# Side-chain replacements in a nanobody against a LytTR family protein

The target is a bacterial LytTR family DNA-binding domain-containing protein: MDIQLICDESIRESIEKKLINKGFIINDKAAFVFYEKNYSEKKYIFAKDNDYNFSMLKFEDIIYFESDDKKTYVITEDTKLEVKEKLYELEKQLLLKNFFRINKSHIVNILKIHKIIPWIDSKLILEMDNGDKLSVTRTYNDNFKKRIGL

The starting nanobody, numbered sequentially along its chain, is: QVQLVESGGGSVQAGGSLRLSCVASGDTSSINEMGWFRQAPGKEREGVAALDIGSGRTYYADSVKGRFTVSLDNAKNTVYLQMNSLKPEDTALYYCAARSRVRSRRGHSTIELYWGQGTQVTVSA

Folding the sequences together gives this model.
Amino acid sequence: MDIQLICDESIRESIEKKLINKGFIINDKAAFVFYEKNYSEKKYIFAKDNDYNFSMLKFEDIIYFESDDKKTYVITEDTKLEVKEKLYELEKQLLLKNFFRINKSHIVNILKIHKIIPWIDSKLILEMDNGDKLSVTRTYNDNFKKRIGL
Amino acid sequence: QVQLVESGGGSVQAGGSLRLSCVASGDTSSINEMGWFRQAPGKEREGVAALDIGSGRTYYADSVKGRFTVSLDNAKNTVYLQMNSLKPEDTALYYCAARSRVRSRRGHSTIELYWGQGTQVTVSA
């Protein structure tokens, strides 16, 4: 059985060995996930405010994350700040939260979607609460519809 | 800002042809996709055809495949919809639509959508 393992790096090798010995195959694209309890309980993220400072941003205030030129940004109503995490790391941290990856470059807060605009070729365009419009690309479309109940 | 103006609508008998035109003006350099929607009275708006400007890839709704052709004249900033073998069920208000990739005031990428006012196509039996 293929599974995705999400756990703290300090225990990962030990847990992988146990799972493989039981006949599991570790696959980051698997349909089922073993998630370490309390792996990511926080409801906030730190973003770079300037060269010396970080701002704490509550997940409830985040509209979306964007990857651009190998950097990852968090967008709120009022700010665009860099975060240290990559989108694939954020996907793991946010797996059990109200966030969803909609294309290679964007993870959105589902609770900050204002409108869903059907586009040509069954694509969806999301208008976020700040007025920004983002595309749900074809690869992500079916899973997005399932996630939000369309 | 982008303005879209459609023309070429009208009345035609079933089996006939029409060609719709949509002229784009304003800041057209950021447009990366253009296409056509239609809406019949009491029905939802549906996508008909689209053209990706960079790749030239086209899309057609199943109901119009083989009958409609979308094309672009870059010199005139004009997208066309050639409609052949028209049927009464093609009767609708046809809208030109465009999609741009733009930068927000904070410098991140976003999408702008533009719509024309529509041109009526009526196909009689």

All structures are computed, so every effect on binding is a prediction rather than a measurement.

## The CDR3 loop and the surroundings of target W119

The starting nanobody is the first template. The first variant combines A97M and H108Y in CDR3, where A97 rests on target W119 and H108 lies against target I75 and K80, hydrogen-bonding to Y64 and D132. The change is predicted to hurt binding. M97 still meets W119, but Y108 loses both hydrogen bonds. The larger ring may fit poorly, although methionine could also contribute.

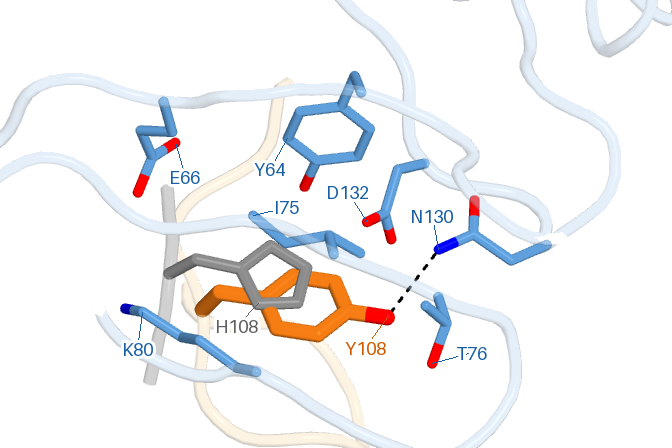
H108Y near target Y64, I75, K80 and D132, with the old side chain gray, the new one orange and target residues blue. These views use one predicted model apiece and draw its polar contacts as dashes; the description keeps to bonds found in a majority of the models.

H108Y is next paired with T110W, replacing a threonine that touches target D132 and hydrogen-bonds to the K133 backbone. Of template and variant, the better predicted binder is the template. Y108 has no stable contact, and W110 only grazes target E66, K133 and L134, suggesting that this stretch cannot seat both bulky rings.

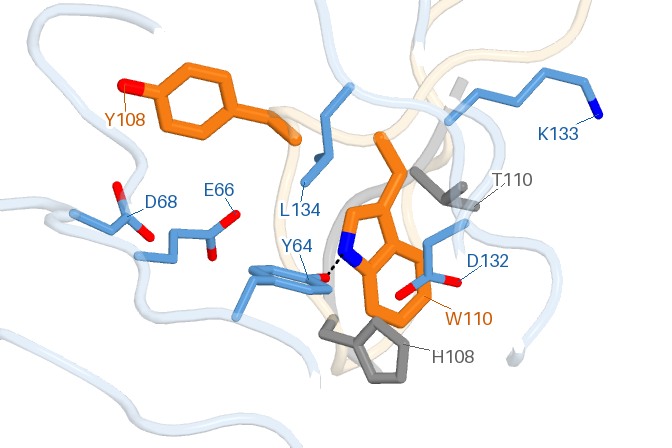
H108Y and T110W near target Y64, D132 and K133, with the old binder overlaid on the new pose.

A97Q and L113K alter two binder residues that touch target W119, with L113 also reaching I117, I125 and K133. According to the structural model, the pair greatly decreases binding. No reliable pose emerges, plausibly because polar groups are costly to bury against a largely hydrophobic surface.

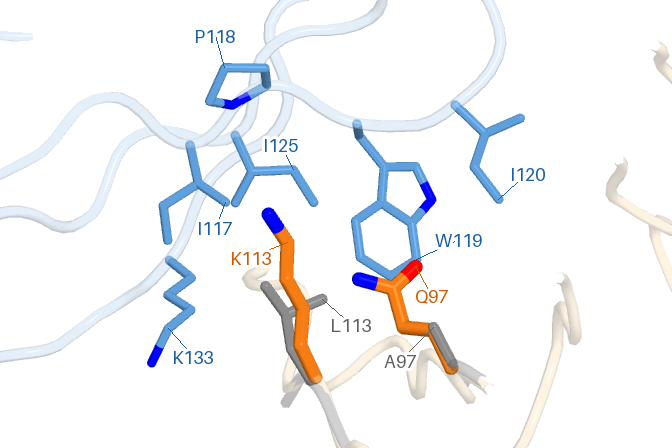
A97Q and L113K near target I117, W119 and I125, with the variant overlaid on the template's pose.

In CDR1, E33L and G35S replace a glutamate that hydrogen-bonds to target W119 and pairs with K123, and a glycine that brushes target I120. The change is expected to weaken binding. L33 lies against W119 and S35 hydrogen-bonds to it, but binder F37 and A50 leave I120, so disturbed packing nearby may be responsible.

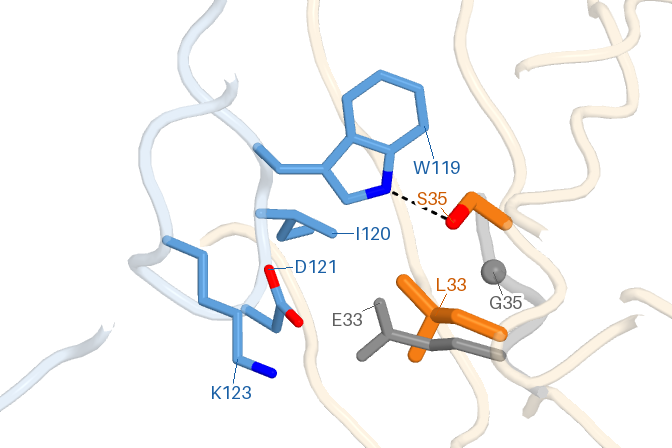
E33L and G35S beside target W119, I120 and K123.

## The target strand around K133 and the flanking contacts

G107K and I111L replace a glycine that skims target K80 and an isoleucine lying along target K133, L134 and S135. Neither template nor variant is clearly the better predicted binder, so the template stays. The K107 backbone bonds to K80, while L111 reaches target I125 and retains a main-chain hydrogen bond with K133. Salt bridges lost elsewhere may offset the gains.

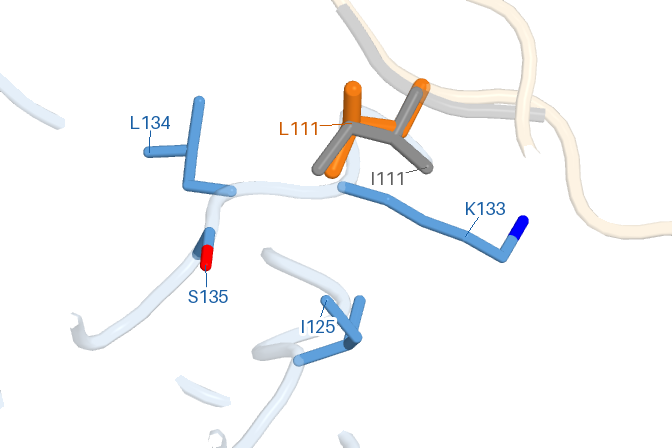
I111L among target I125, K133, L134 and S135.

T110Q and I111E change the binder residues running along target D132 to S135. In the model, binding is essentially unaffected. Q110 loses the bond to the K133 backbone, whereas E111 keeps its own and adds one to S135. A main-chain bond needs no particular side chain, which may explain the tolerance.

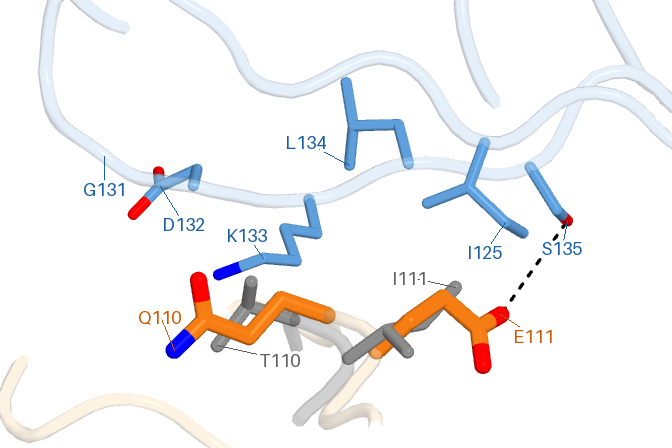
T110Q and I111E along target D132, K133, L134 and S135.

I111E is then combined with R106S, removing an arginine that touches target D78 and T79 and bonds to the E77 and D78 backbone. The change is predicted to be roughly neutral. E111 again bonds to target S135, and S106 merely brushes target K80, suggesting that the arginine's contacts are dispensable.

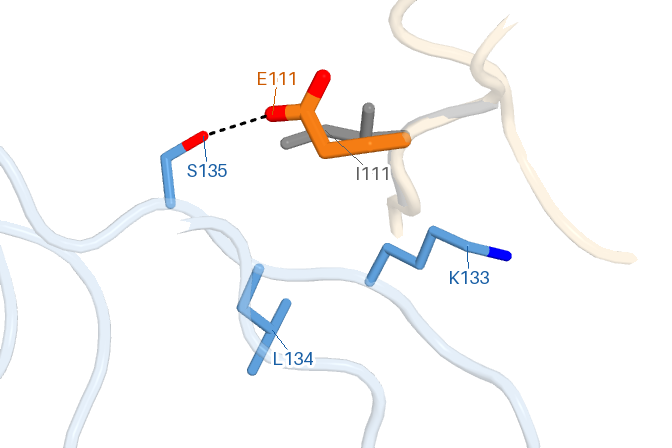
I111E beside target K133, L134 and S135.

I111L, on the target strand, returns with L113F, at the leucine nestled among target I117, W119 and I125. The template is by far the better predicted binder. The variant cannot be placed with confidence. Since I111L is tolerated alongside G107K, suspicion falls on phenylalanine, which may be too large for the site.

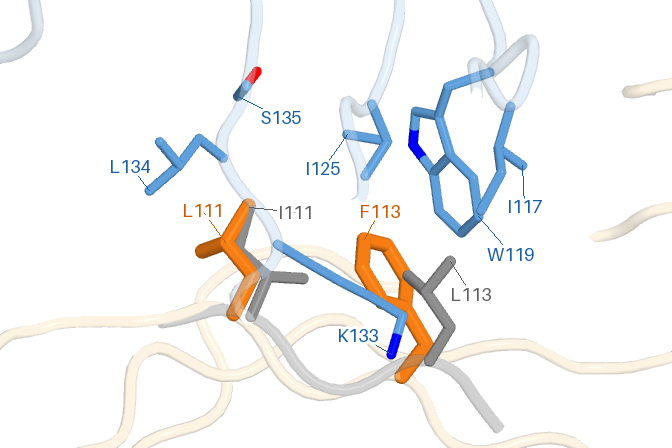
I111L and L113F near target I117, W119, I125 and K133.

G35I and I111W enlarge the binder's glycine near target I120 and its isoleucine against target K133. According to the model, they sharply decrease binding. No dependable arrangement is found, and crowding at either position is a plausible cause.

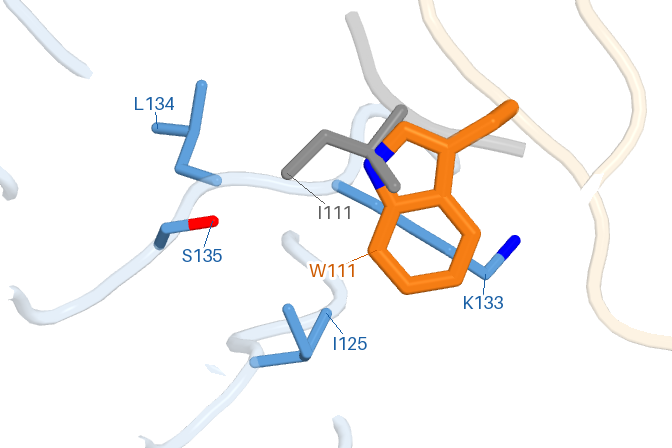
I111W near target I125, K133, L134 and S135.

## CDR3 between target D68, D78 and K133

R106L and S109R replace the arginine on the target's E77–T79 loop and a serine only lightly touching target Y64, E66 and L134. The change is predicted to help binding, and this variant becomes the template. L106 rests on T79, while R109 lies against target D68 and forms backbone-mediated hydrogen bonds with E66 and S67. These may outweigh the loss of salt bridges from binder E33 and R57, though neither replacement is tested alone.

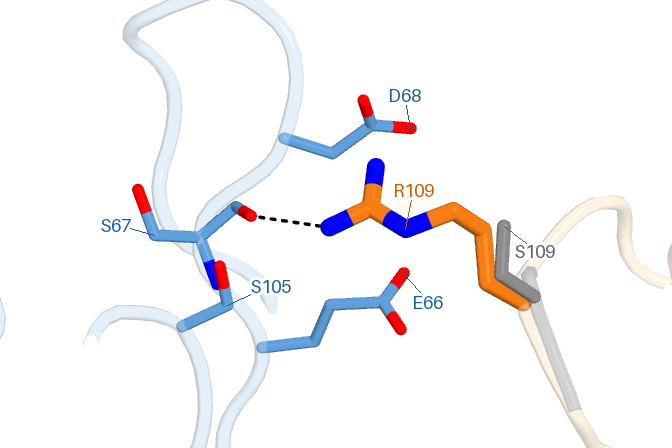
S109R beside target E66, S67, D68 and S105.

I111H and L113G remove aliphatic side chains from the target's K133 strand and its I117, W119 and I125 patch. Of the two designs, the template is expected to bind far better. The variant has no trustworthy pose. Glycine probably leaves the patch uncovered, and histidine's share is unknown.

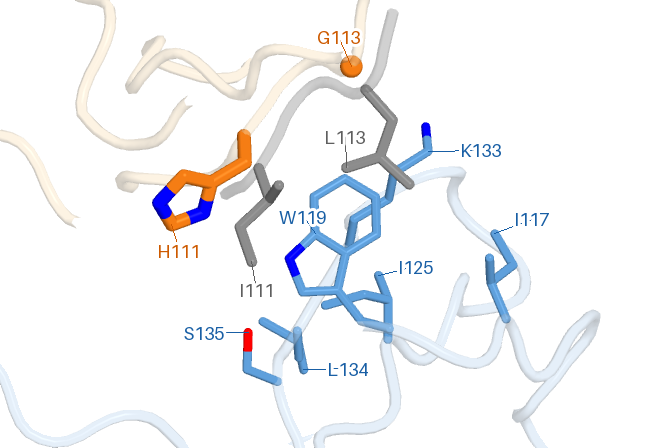
I111H and L113G near target I117, W119, I125 and K133.

R103N and L106H replace an arginine salt-bridged to target D68 and the leucine on target T79. The model indicates decreased binding. N103 finds no lasting partner, H106 only skims the target loop, and binder R109 loses its bonds to target E66 and S67. The salt bridge may help hold this part of CDR3 in place.

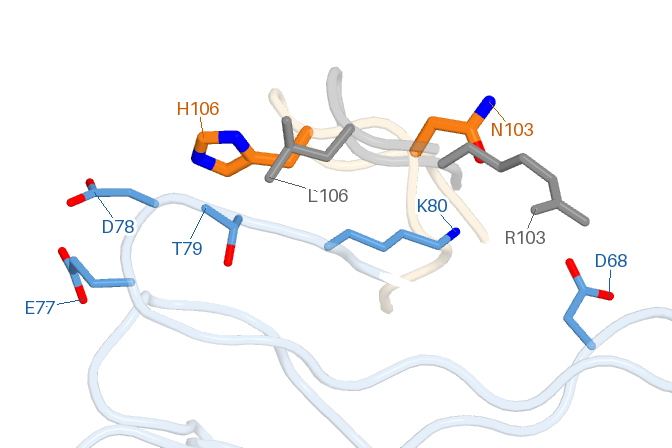
R103N and L106H near target D68, D78, T79 and K80.

E33H and I111T alter the glutamate bonded to target W119 and the isoleucine along the target strand. The change is predicted to hurt binding severely. H33 scarcely reaches W119, and T111 keeps its main-chain bond to target K133 but leaves L134 and S135. Weakening both sites together may account for the drop, though the contacts hardly explain its size.

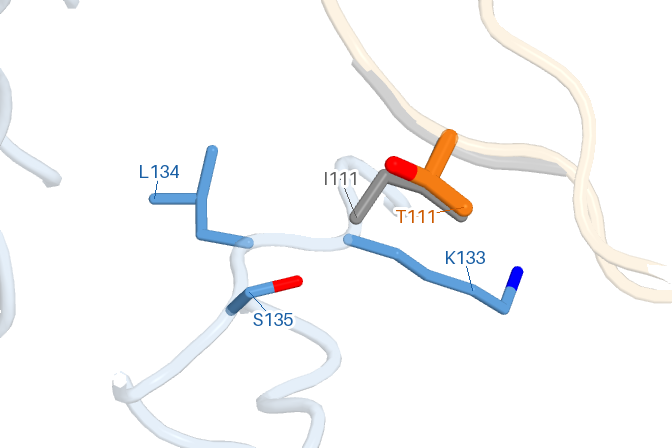
I111T beside target K133, L134 and S135.

## The charged positions at target D132 and K123

S104N and I111V replace a serine with no persistent target contact and the same strand-facing isoleucine. The better predicted binder is the variant, which becomes the template. N104 hydrogen-bonds to target D132, and V111 meets target I125 while keeping the K133 main-chain bond. Valine also leaves L134 and S135, so those contacts appear inessential. The gain may come from the new polar bond, compact nonpolar packing, or both.

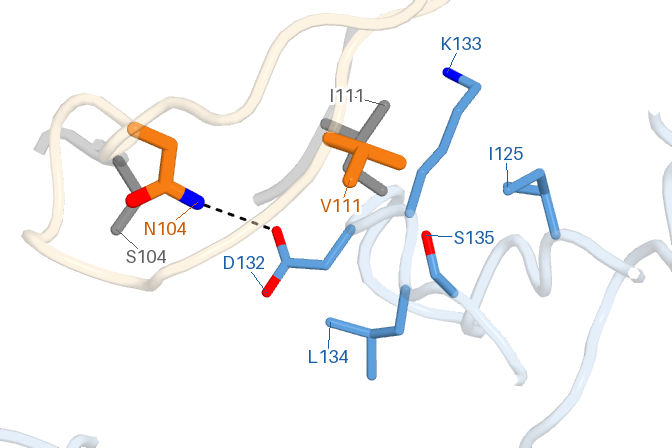
S104N and I111V near target I125, D132 and K133.

R99E and H108A replace an arginine resting on target W119 and the histidine bonded to target Y64 and D132. According to the model, the pair increases binding, and both replacements are kept. E99 stays on W119 and, together with binder E33, forms salt bridges to target K123. A108 touches only target I75, while binder R105 gains a salt bridge to target D78. An acid probably complements K123 better, and alanine may let the loop settle, but the effects are not separated.

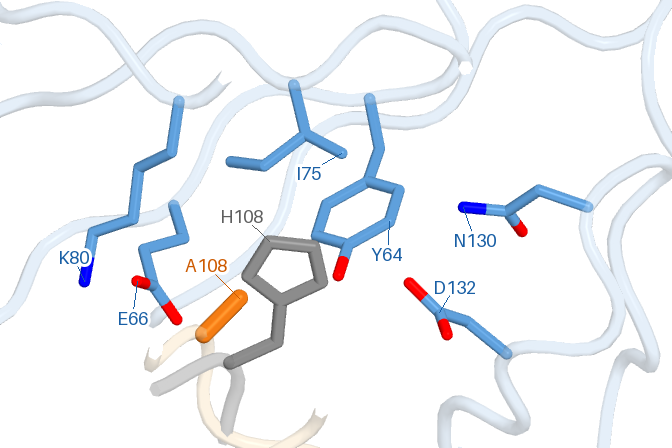
H108A near target Y64, I75, K80 and D132.

## The interface as a whole

The best design carries R99E, S104N, R106L, H108A, S109R and I111V, and is predicted to bind far better than the starting nanobody, with a confidently modelled interface: QVQLVESGGGSVQAGGSLRLSCVASGDTSSINEMGWFRQAPGKEREGVAALDIGSGRTYYADSVKGRFTVSLDNAKNTVYLQMNSLKPEDTALYYCAAESRVRNRLGARTVELYWGQGTQVTVSA

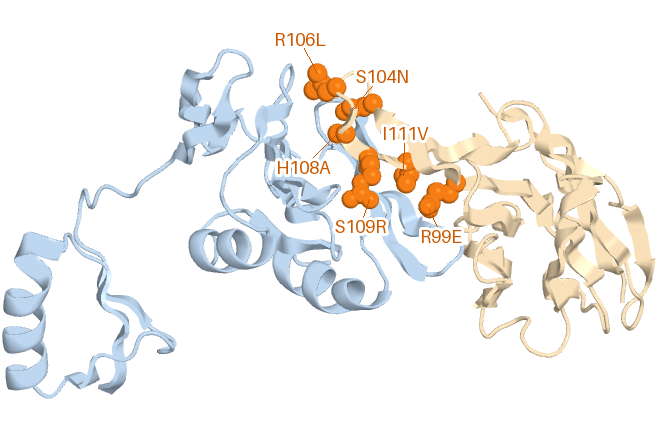
The final complex, with the target pale blue, the binder pale orange and side chains that differ from the start as orange spheres.

Because replacements come in pairs, preferences at single positions remain inferences. The predictions favor a hydrophobic cover over target I117, W119, I120 and I125, supplied by binder F37, A50, Y59, A97, L113 and W115, with acids at binder positions 33 and 99 facing target K123. Position 111 pairs with the backbone of target K133; valine suits it, and leucine and glutamate appear tolerated. Elsewhere in CDR3, they favor arginines at 103 and 109 beside target D68, a hydrogen-bond donor at 104 for target D132, and a small residue at 108, while 106 is more permissive. They disfavor replacing L113 or E33, removing R103, enlarging G35 or A97, and placing large aromatic rings at 108, 110 or 111.